# Mutating a nanobody against GABARAP

The target is gamma-aminobutyric acid receptor-associated protein (GABARAP).

Target sequence: MKWLYKEEHPFEKRRQEGEKIRKKYPDRVPVIVEKAAKARIGDLDKKKYLVPSDLTVGQFYFLIRKRIQLRPEDALFFFVNNVIPPTSATMGQLYQDHHEEDFFLYIAYSDESVYGA

Starting nanobody, numbered sequentially along the chain: QVQLVETGGGLVQTGGSLRLSCKASGRTSDLILSGWFRQAPGKERDFVAKIFWKDGITTYADSVKGRFTISRDNASNMVYLLMNNLKPEDTAVYYCAATALPTLDSYEPSDYDYWGQGTQVTVSS

Here is the predicted structure of the unmutated complex.
């Protein structure tokens, strides 16, 4: 996936920011959330989040649905490394397993259960 | 549903002090971050201070560091802003704000979900 955050910010600046955040807030994880390239779904006005480590993926999913004002019948799927994460995992577990070298966890969202071709 | 109500504004002379209070009610258990913003006449709503409910970590705008103190009381669902050494440029409507999902920076009004109606602070010379 092509991440707007990475296009707008050089790796060294992202890494410095992510490392600083992890040191300042050890019980939080920095997360980038962006719409998948061809998804037909509402936009988020912000892409960088500071998420409690003990928040479940399911709880985070619910908060993001509210932020993009989805109706109950609208589909929403998260992808981490092109795989849908389990809703019972915590955001801290997901971060530990999948954060990138810049110390950010990257999550794509889409209205379809299949990530890009 | 969260309601925020500010109190404690008023008229004060330069060098004086005021303490603003913000009472949170409703579904407050989900709140993670609260803060204060201010809006001077003809200006945008600017960040003043923020505090995390769980661990009390604070952040301040440079213009108020050393003069203002944000604090919270988890038991009463109160957030406070103690303003010392007030200056005429501190004159503004002060707003309490809160969110259940902080953004990384949380310095912009759009980063907060809930807002009070504001309380006027006027600092006379």
């Amino acid at each position: 996936m092509k991440w707007l955050y990475k296009e707008e910010h050089p790796f060294e600046k992202r890494r410095q920011e992510g490392e600083k955040i992890r040191k300042k807030y050890p019980d939080r994880v920095p997360v980038i959330v962006e719409k998948a390239a061809k998804a037909r779904i509402g936009d988020l006005d912000k892409k960088k989040y500071l998420v409690p480590s003990d928040l479940t993926v399911g709880q985070f999913y619910f908060l993001i649905r509210k932020r993009i004002q989805l109706r109950p019948e609208d589909a929403l799927f998260f992808f981490v490394n092109n795989v849908i994460p389990p809703t019972s995992a915590t955001m801290g577990q997901l971060y530990q397993d999948h954060h990138e070298e810049d110390f950010f966890l990257y999550i794509a969202y889409s209205d379809e259960s299949v990530y890009g071709a | 549903q969260v309601q925020l109500v500010e109190t404690g504004g008023g008229l004060v002379q330069t060098g004086g002090s005021l303490r603003l209070s913000c009472k949170a009610s409703g579904r407050t258990s989900d709140l993670i971050l609260s803060g204060w913003f201010r809006q001077a006449p003809g200006k945008e709503r600017d960040f003043v201070a923020k505090i995390f409910w769980k661990d009390g970590i604070t952040t301040y705008a440079d213009s108020v560091k050393g003069r203002f103190t944000i604090s919270r009381d988890n038991a009463s669902n109160m957030v406070y802003l103690l303003m010392n050494n007030l200056k005429p440029e501190d004159t503004a409507v002060y707003y309490c704000a809160a969110t259940a999902l902080p953004t990384l920076d949380s310095y912009e009004p759009s980063d907060y979900d809930y807002w009070g109606q504001g309380t006027q602070v006027t600092v006379s010379s």

All structures and outcomes here are computed predictions that have not been tested experimentally.

1. What happens when the binder's CDR3 takes Leu101 to Ala, Pro102 to Val, Leu104 to Ile and Asp105 to Leu together? Leu101 rests on the target's Tyr49, Phe60, Leu63 and Arg67, and Leu104 on a patch around Ile21. Pro102 hydrogen-bonds to the target's backbone, while Asp105 pairs with target Lys48. Predicted affinity decreases sharply, so the starting sequence remains the working design. The mutant has no reliable pose. Lost hydrophobic packing is a plausible cause, but no single mutation can be blamed.

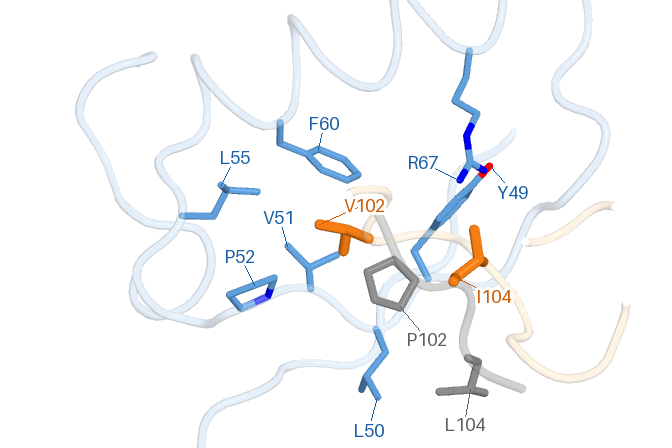
Leu104 to Ile and Pro102 to Val, laid onto the earlier pose near target Tyr49, Leu50 and Phe60, with old side chains gray, new ones orange and target residues blue. The close-ups each come from a single predicted structure, whose polar contacts are dashed; the text counts only contacts that most of the models share.

2. How does Ile32 to Met fare in CDR1, where the isoleucine touches target Pro52? The modelled interaction gets much stronger, and this mutant becomes the working design. Met32 touches the same proline, while binder Leu101 loses its backbone hydrogen bond to target Arg67. The flexible, unbranched methionine may fit more comfortably, though the contacts do not explain so large a gain.

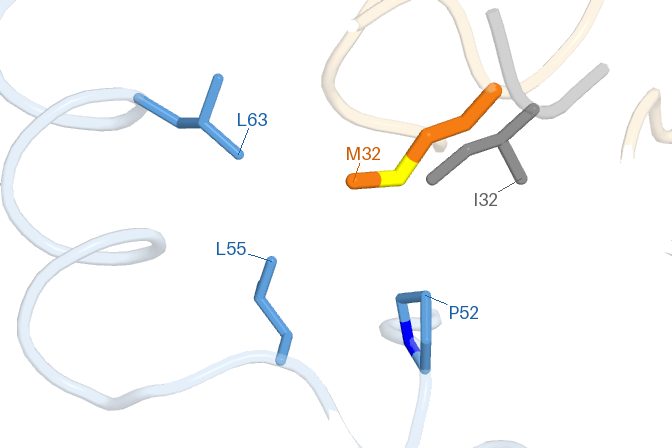
Ile32 to Met, beside target Pro52, Leu55 and Leu63.

3. What does Leu101 to Thr do in CDR3, where the leucine lies against the target's Tyr49, Phe60 and Leu63? Predicted affinity decreases greatly, and the leucine stays. No dependable pose emerges, but threonine is probably too short and polar for this hydrophobic patch.

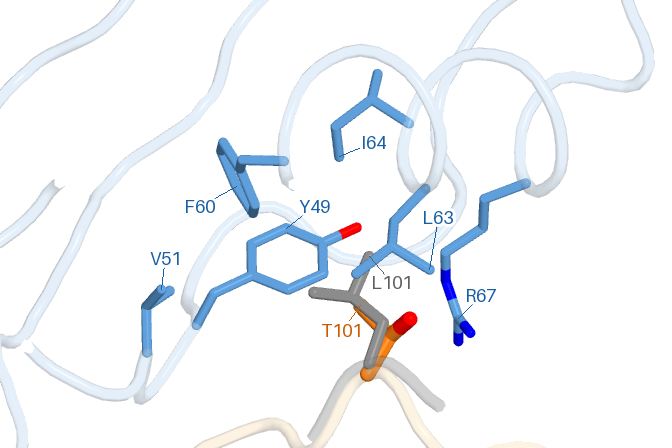
Leu101 to Thr, with target Tyr49, Phe60 and Leu63.

4. What follows from Leu104 to Pro? This CDR3 leucine contacts the target's Glu17, Ile21, Lys48, Leu50 and Phe104, and its backbone hydrogen-bonds to that of Lys48. The modelled interaction gets weaker, so the mutation is dropped. Proline touches target Ile21, Lys48, Tyr49 and Leu50, but the hydrogen bond disappears, and binder Leu101 and Thr103 each lose some packing. Proline has no backbone NH to donate, which likely loosens the loop's pairing with the target.

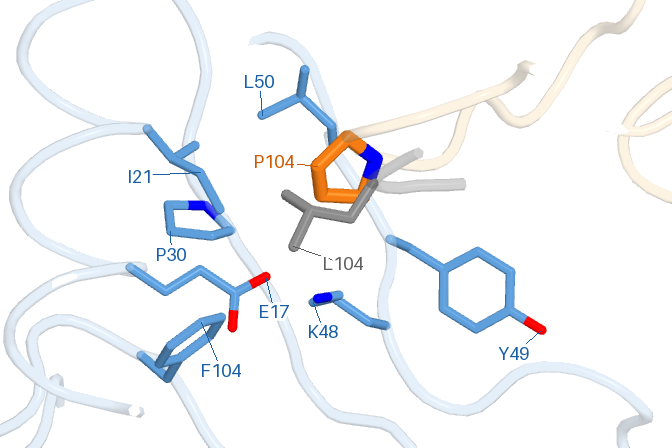
Leu104 to Pro, among target Ile21, Lys48, Tyr49 and Leu50.

5. What about Thr103 to Gln, at a CDR3 position lying against target Lys46 and Tyr49? There is a large decrease in predicted affinity, and threonine is retained. Glutamine touches both residues too, but binder Ser110 loses its hydrogen bond to target Lys46. The longer side chain may disturb the polar contacts around that lysine.

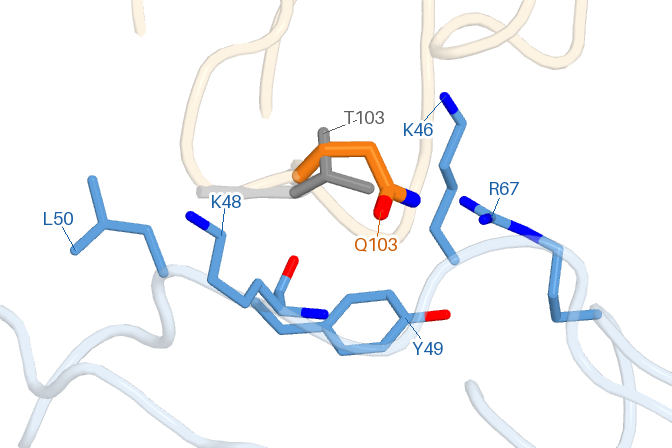
Thr103 to Gln, near target Lys46 and Tyr49.

6. How does CDR2 respond to Phe52 to Trp, where the phenyl ring meets the target's Tyr25, Arg28 and Leu50? Predicted affinity increases, and Trp52 joins the working design. It keeps the same partners, and binder Tyr114 gains a hydrogen bond to target Lys66. The larger ring plausibly covers this surface more fully.

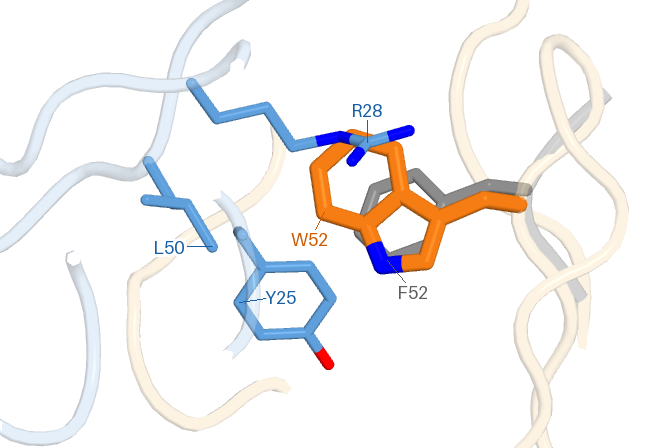
Phe52 to Trp, against target Tyr25, Arg28 and Leu50.

7. What comes of combining Lys54 to Arg in CDR2 with Ala100 to Glu, Asp105 to Ser and Tyr107 to Glu in CDR3? Lys54 forms a salt bridge with target Asp54, and Ala100 grazes target Leu63. Asp105 pairs with target Lys48 but sits near the like-charged Glu17, while Tyr107 has no lasting contact. The modelled interaction gets stronger, and all four mutations are carried forward. Arg54 keeps the salt bridge and adds packing against target Pro52, Glu100 pairs with target Lys66, and neither Ser105 nor Glu107 holds a steady contact. Better charge matching may be responsible, though the individual contributions cannot be separated.

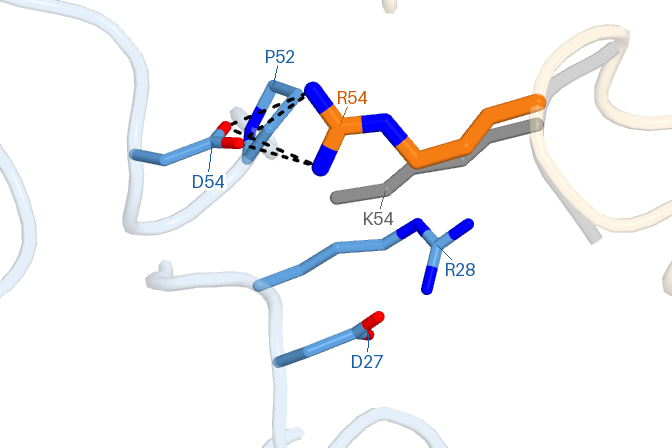
Lys54 to Arg, near target Pro52 and Asp54.

8. What is the effect of Pro102 to Asn, at a CDR3 residue that pairs backbone to backbone with target Leu50? The modelled interaction gets far weaker, and proline stays. Asparagine keeps that bond and adds another to the same backbone, yet binder Trp52 loses contact with target Tyr25. Accommodating a polar amide here may cost more than the extra bond returns.

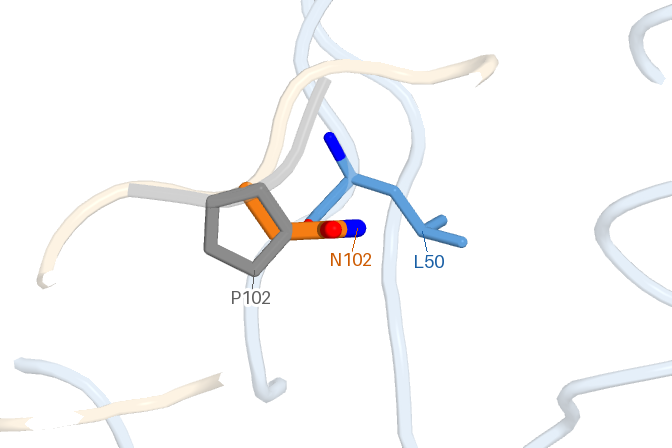
Pro102 to Asn, beside target Leu50.

9. How does Leu104 to Val compare, given the leucine's reach across target Glu17, Ile21, Lys48, Leu50 and Phe104? Predicted affinity is about the same, and the working design keeps leucine. Valine touches only Ile21 and Lys48 but preserves the backbone hydrogen bond, and binder Leu101 regains its backbone bond to target Arg67. A smaller hydrophobic residue seems sufficient when the backbone pairing survives.

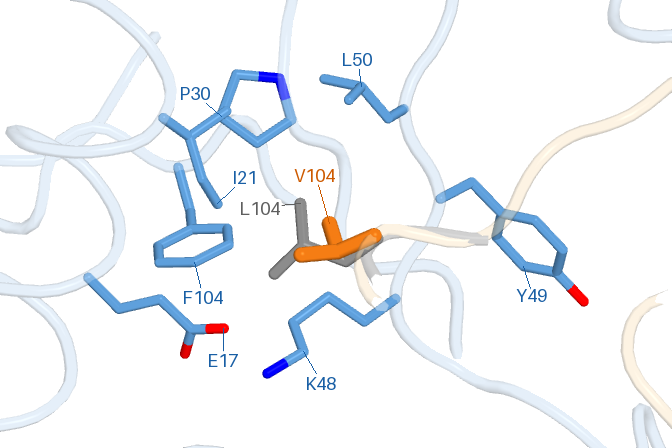
Leu104 to Val, among target Ile21, Lys48, Leu50 and Phe104.

10. What if Arg54 to His in CDR2 accompanies Leu101 to Phe, Pro102 to Ile and Leu104 to Val in CDR3? Arg54 contacts target Pro52 and Asp54, the leucines occupy their hydrophobic patches, and Pro102 pairs with target Leu50. Predicted affinity decreases steeply, and none of the mutations is kept. The mutant cannot be placed with confidence. Since Val104 alone is tolerated, crowding at 101 or 102 or the loss of charge at 54 seems a likelier cause.

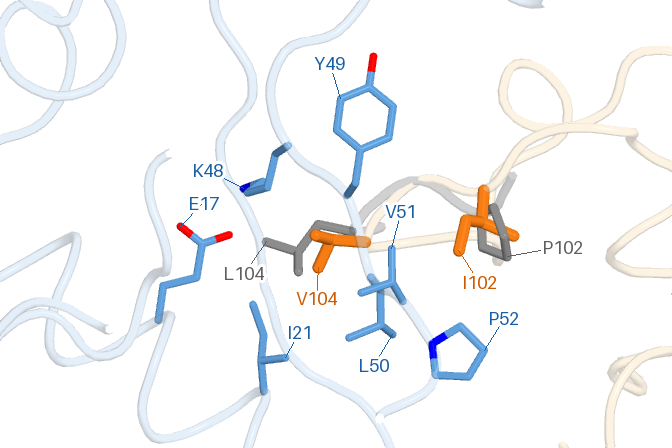
Leu104 to Val and Pro102 to Ile, with target Ile21, Lys48 and Leu50.

11. What does Asp113 to Gly mean for CDR3, where the aspartate forms a salt bridge with target Arg67? The modelled interaction is essentially unchanged, and Asp113 remains. Glycine makes no lasting contact, suggesting that the bridge contributes little, as is common when water competes for the charges.

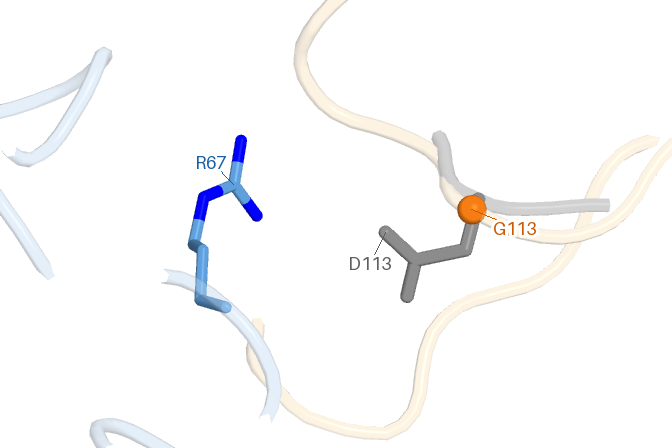
Asp113 to Gly, opposite target Arg67.

12. How does Leu104 to Lys turn out, where the leucine touches the target's acidic Glu17 as well as Ile21, Lys48, Leu50 and Phe104? The modelled interaction gets much weaker, so the mutant is set aside. Lysine forms a salt bridge with Glu17 and keeps the backbone bond, but no longer reaches Leu50 or Phe104. Binder Thr99 and Leu101 gain hydrogen bonds to target Arg67. Valine sheds the same packing harmlessly, so the likely cost is placing a charge in a mostly hydrophobic pocket.

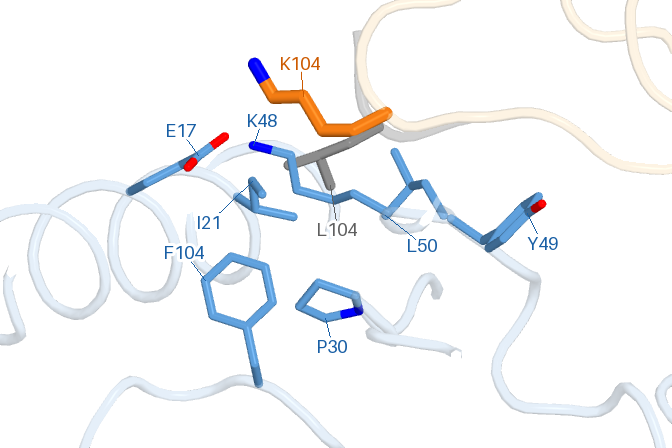
Leu104 to Lys, among target Glu17, Ile21 and Lys48.

13. What results from Leu101 to Ser, at the binder's contact with target Tyr49, Phe60 and Leu63? A large decrease in predicted affinity leaves the working design as it is. Serine hydrogen-bonds to target Arg67 but gives up the leucine's packing. As with threonine, a small polar side chain appears unable to replace hydrophobic bulk.

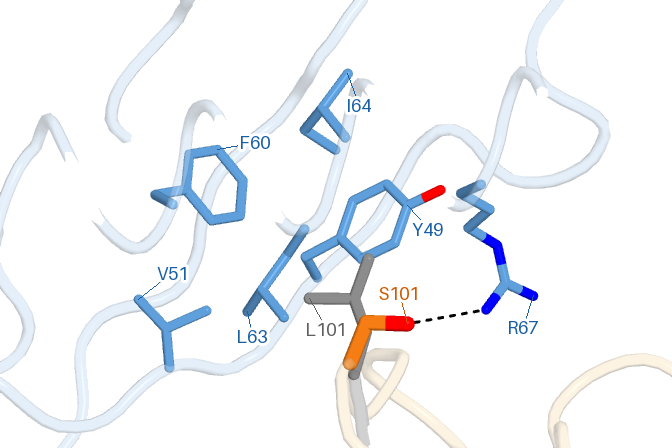
Leu101 to Ser, with target Tyr49, Phe60, Leu63 and Arg67.

14. What happens with Asp55 to Trp in CDR2 plus Leu101 to Ile, Glu108 to Val and Ser110 to Thr in CDR3? Asp55 pairs with target Arg28 near the like-charged Asp27, Leu101 fills its hydrophobic patch, and Glu108 and Ser110 both engage target Lys46. The modelled interaction gets far weaker, and the mutant is discarded. No trustworthy pose is found. Removing salt-bridging acids and reshaping residue 101 could each contribute.

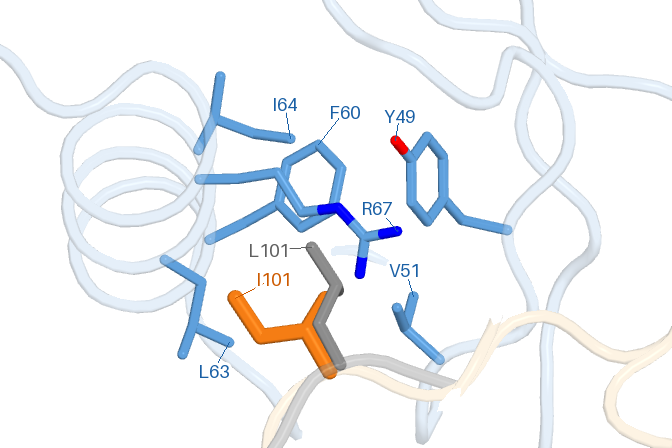
Leu101 to Ile, laid onto the earlier pose near target Tyr49, Phe60 and Leu63.

15. What about Thr103 to Val, a swap of similar shape beside target Lys46 and Tyr49? Predicted affinity decreases sharply, and threonine stays. Valine keeps both contacts and binder Leu101 regains its backbone bond to target Arg67, but binder Glu108 loses its salt bridge to Lys46. Together with the glutamine mutant, this suggests that threonine's compact shape and hydroxyl help organize the loop around that lysine.

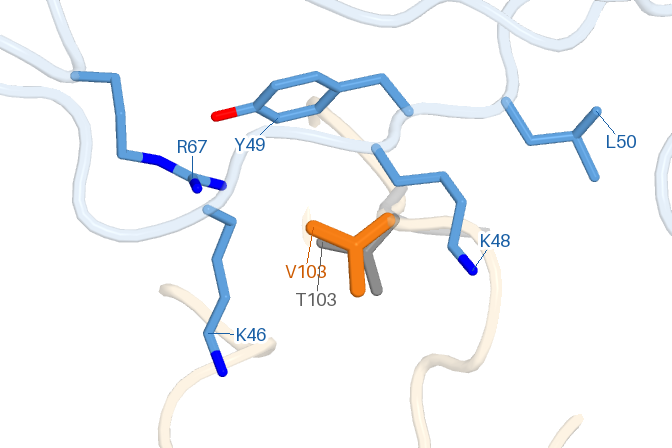
Thr103 to Val, near target Lys46 and Tyr49.

16. How does Pro102 to Ala affect the binder, where the proline pairs with the backbone of target Leu50? Predicted affinity holds roughly steady, and proline is retained. Alanine makes the same hydrogen bond, so the position seems to need a small nonpolar residue more than the ring itself.

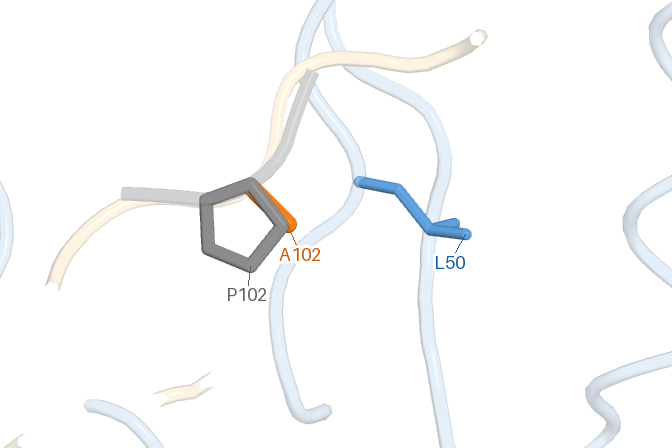
Pro102 to Ala, beside target Leu50.

The best design is mutant 7, which carries Ile32 to Met, Phe52 to Trp, Lys54 to Arg, Ala100 to Glu, Asp105 to Ser and Tyr107 to Glu. Its modelled interaction is much stronger than the starting nanobody's, and its interface is predicted with confidence.

Final sequence: QVQLVETGGGLVQTGGSLRLSCKASGRTSDLMLSGWFRQAPGKERDFVAKIWWRDGITTYADSVKGRFTISRDNASNMVYLLMNNLKPEDTAVYYCAATELPTLSSEEPSDYDYWGQGTQVTVSS

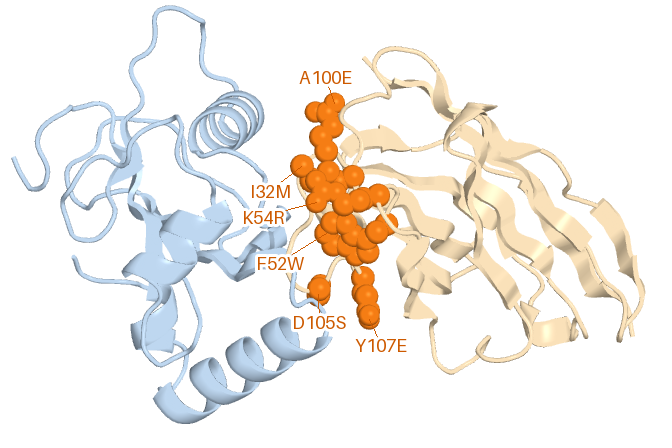
The final complex, with the target pale blue, the binder pale orange and side chains that differ from the start as orange spheres.

What does this target want from a binder? The predictions favor a CDR3 whose residues 102 and 104 pair with the backbone of target Leu50 and Lys48. Within that loop they favor leucine at 101 against target Tyr49, Phe60 and Leu63, proline or alanine at 102, threonine at 103, and leucine or valine at 104. Binder Glu108, Ser110 and Asp111 supply polar partners for target Lys46, whereas the salt bridge from binder Asp113 appears dispensable.

Elsewhere on the binder, the predictions favor methionine at 32, tryptophan at 52 and, as a group, Arg54, Glu100, Ser105 and Glu107. They disfavor small polar residues at 101, asparagine at 102, glutamine or valine at 103, and proline or lysine at 104, even where the replacement gains a hydrogen bond or salt bridge.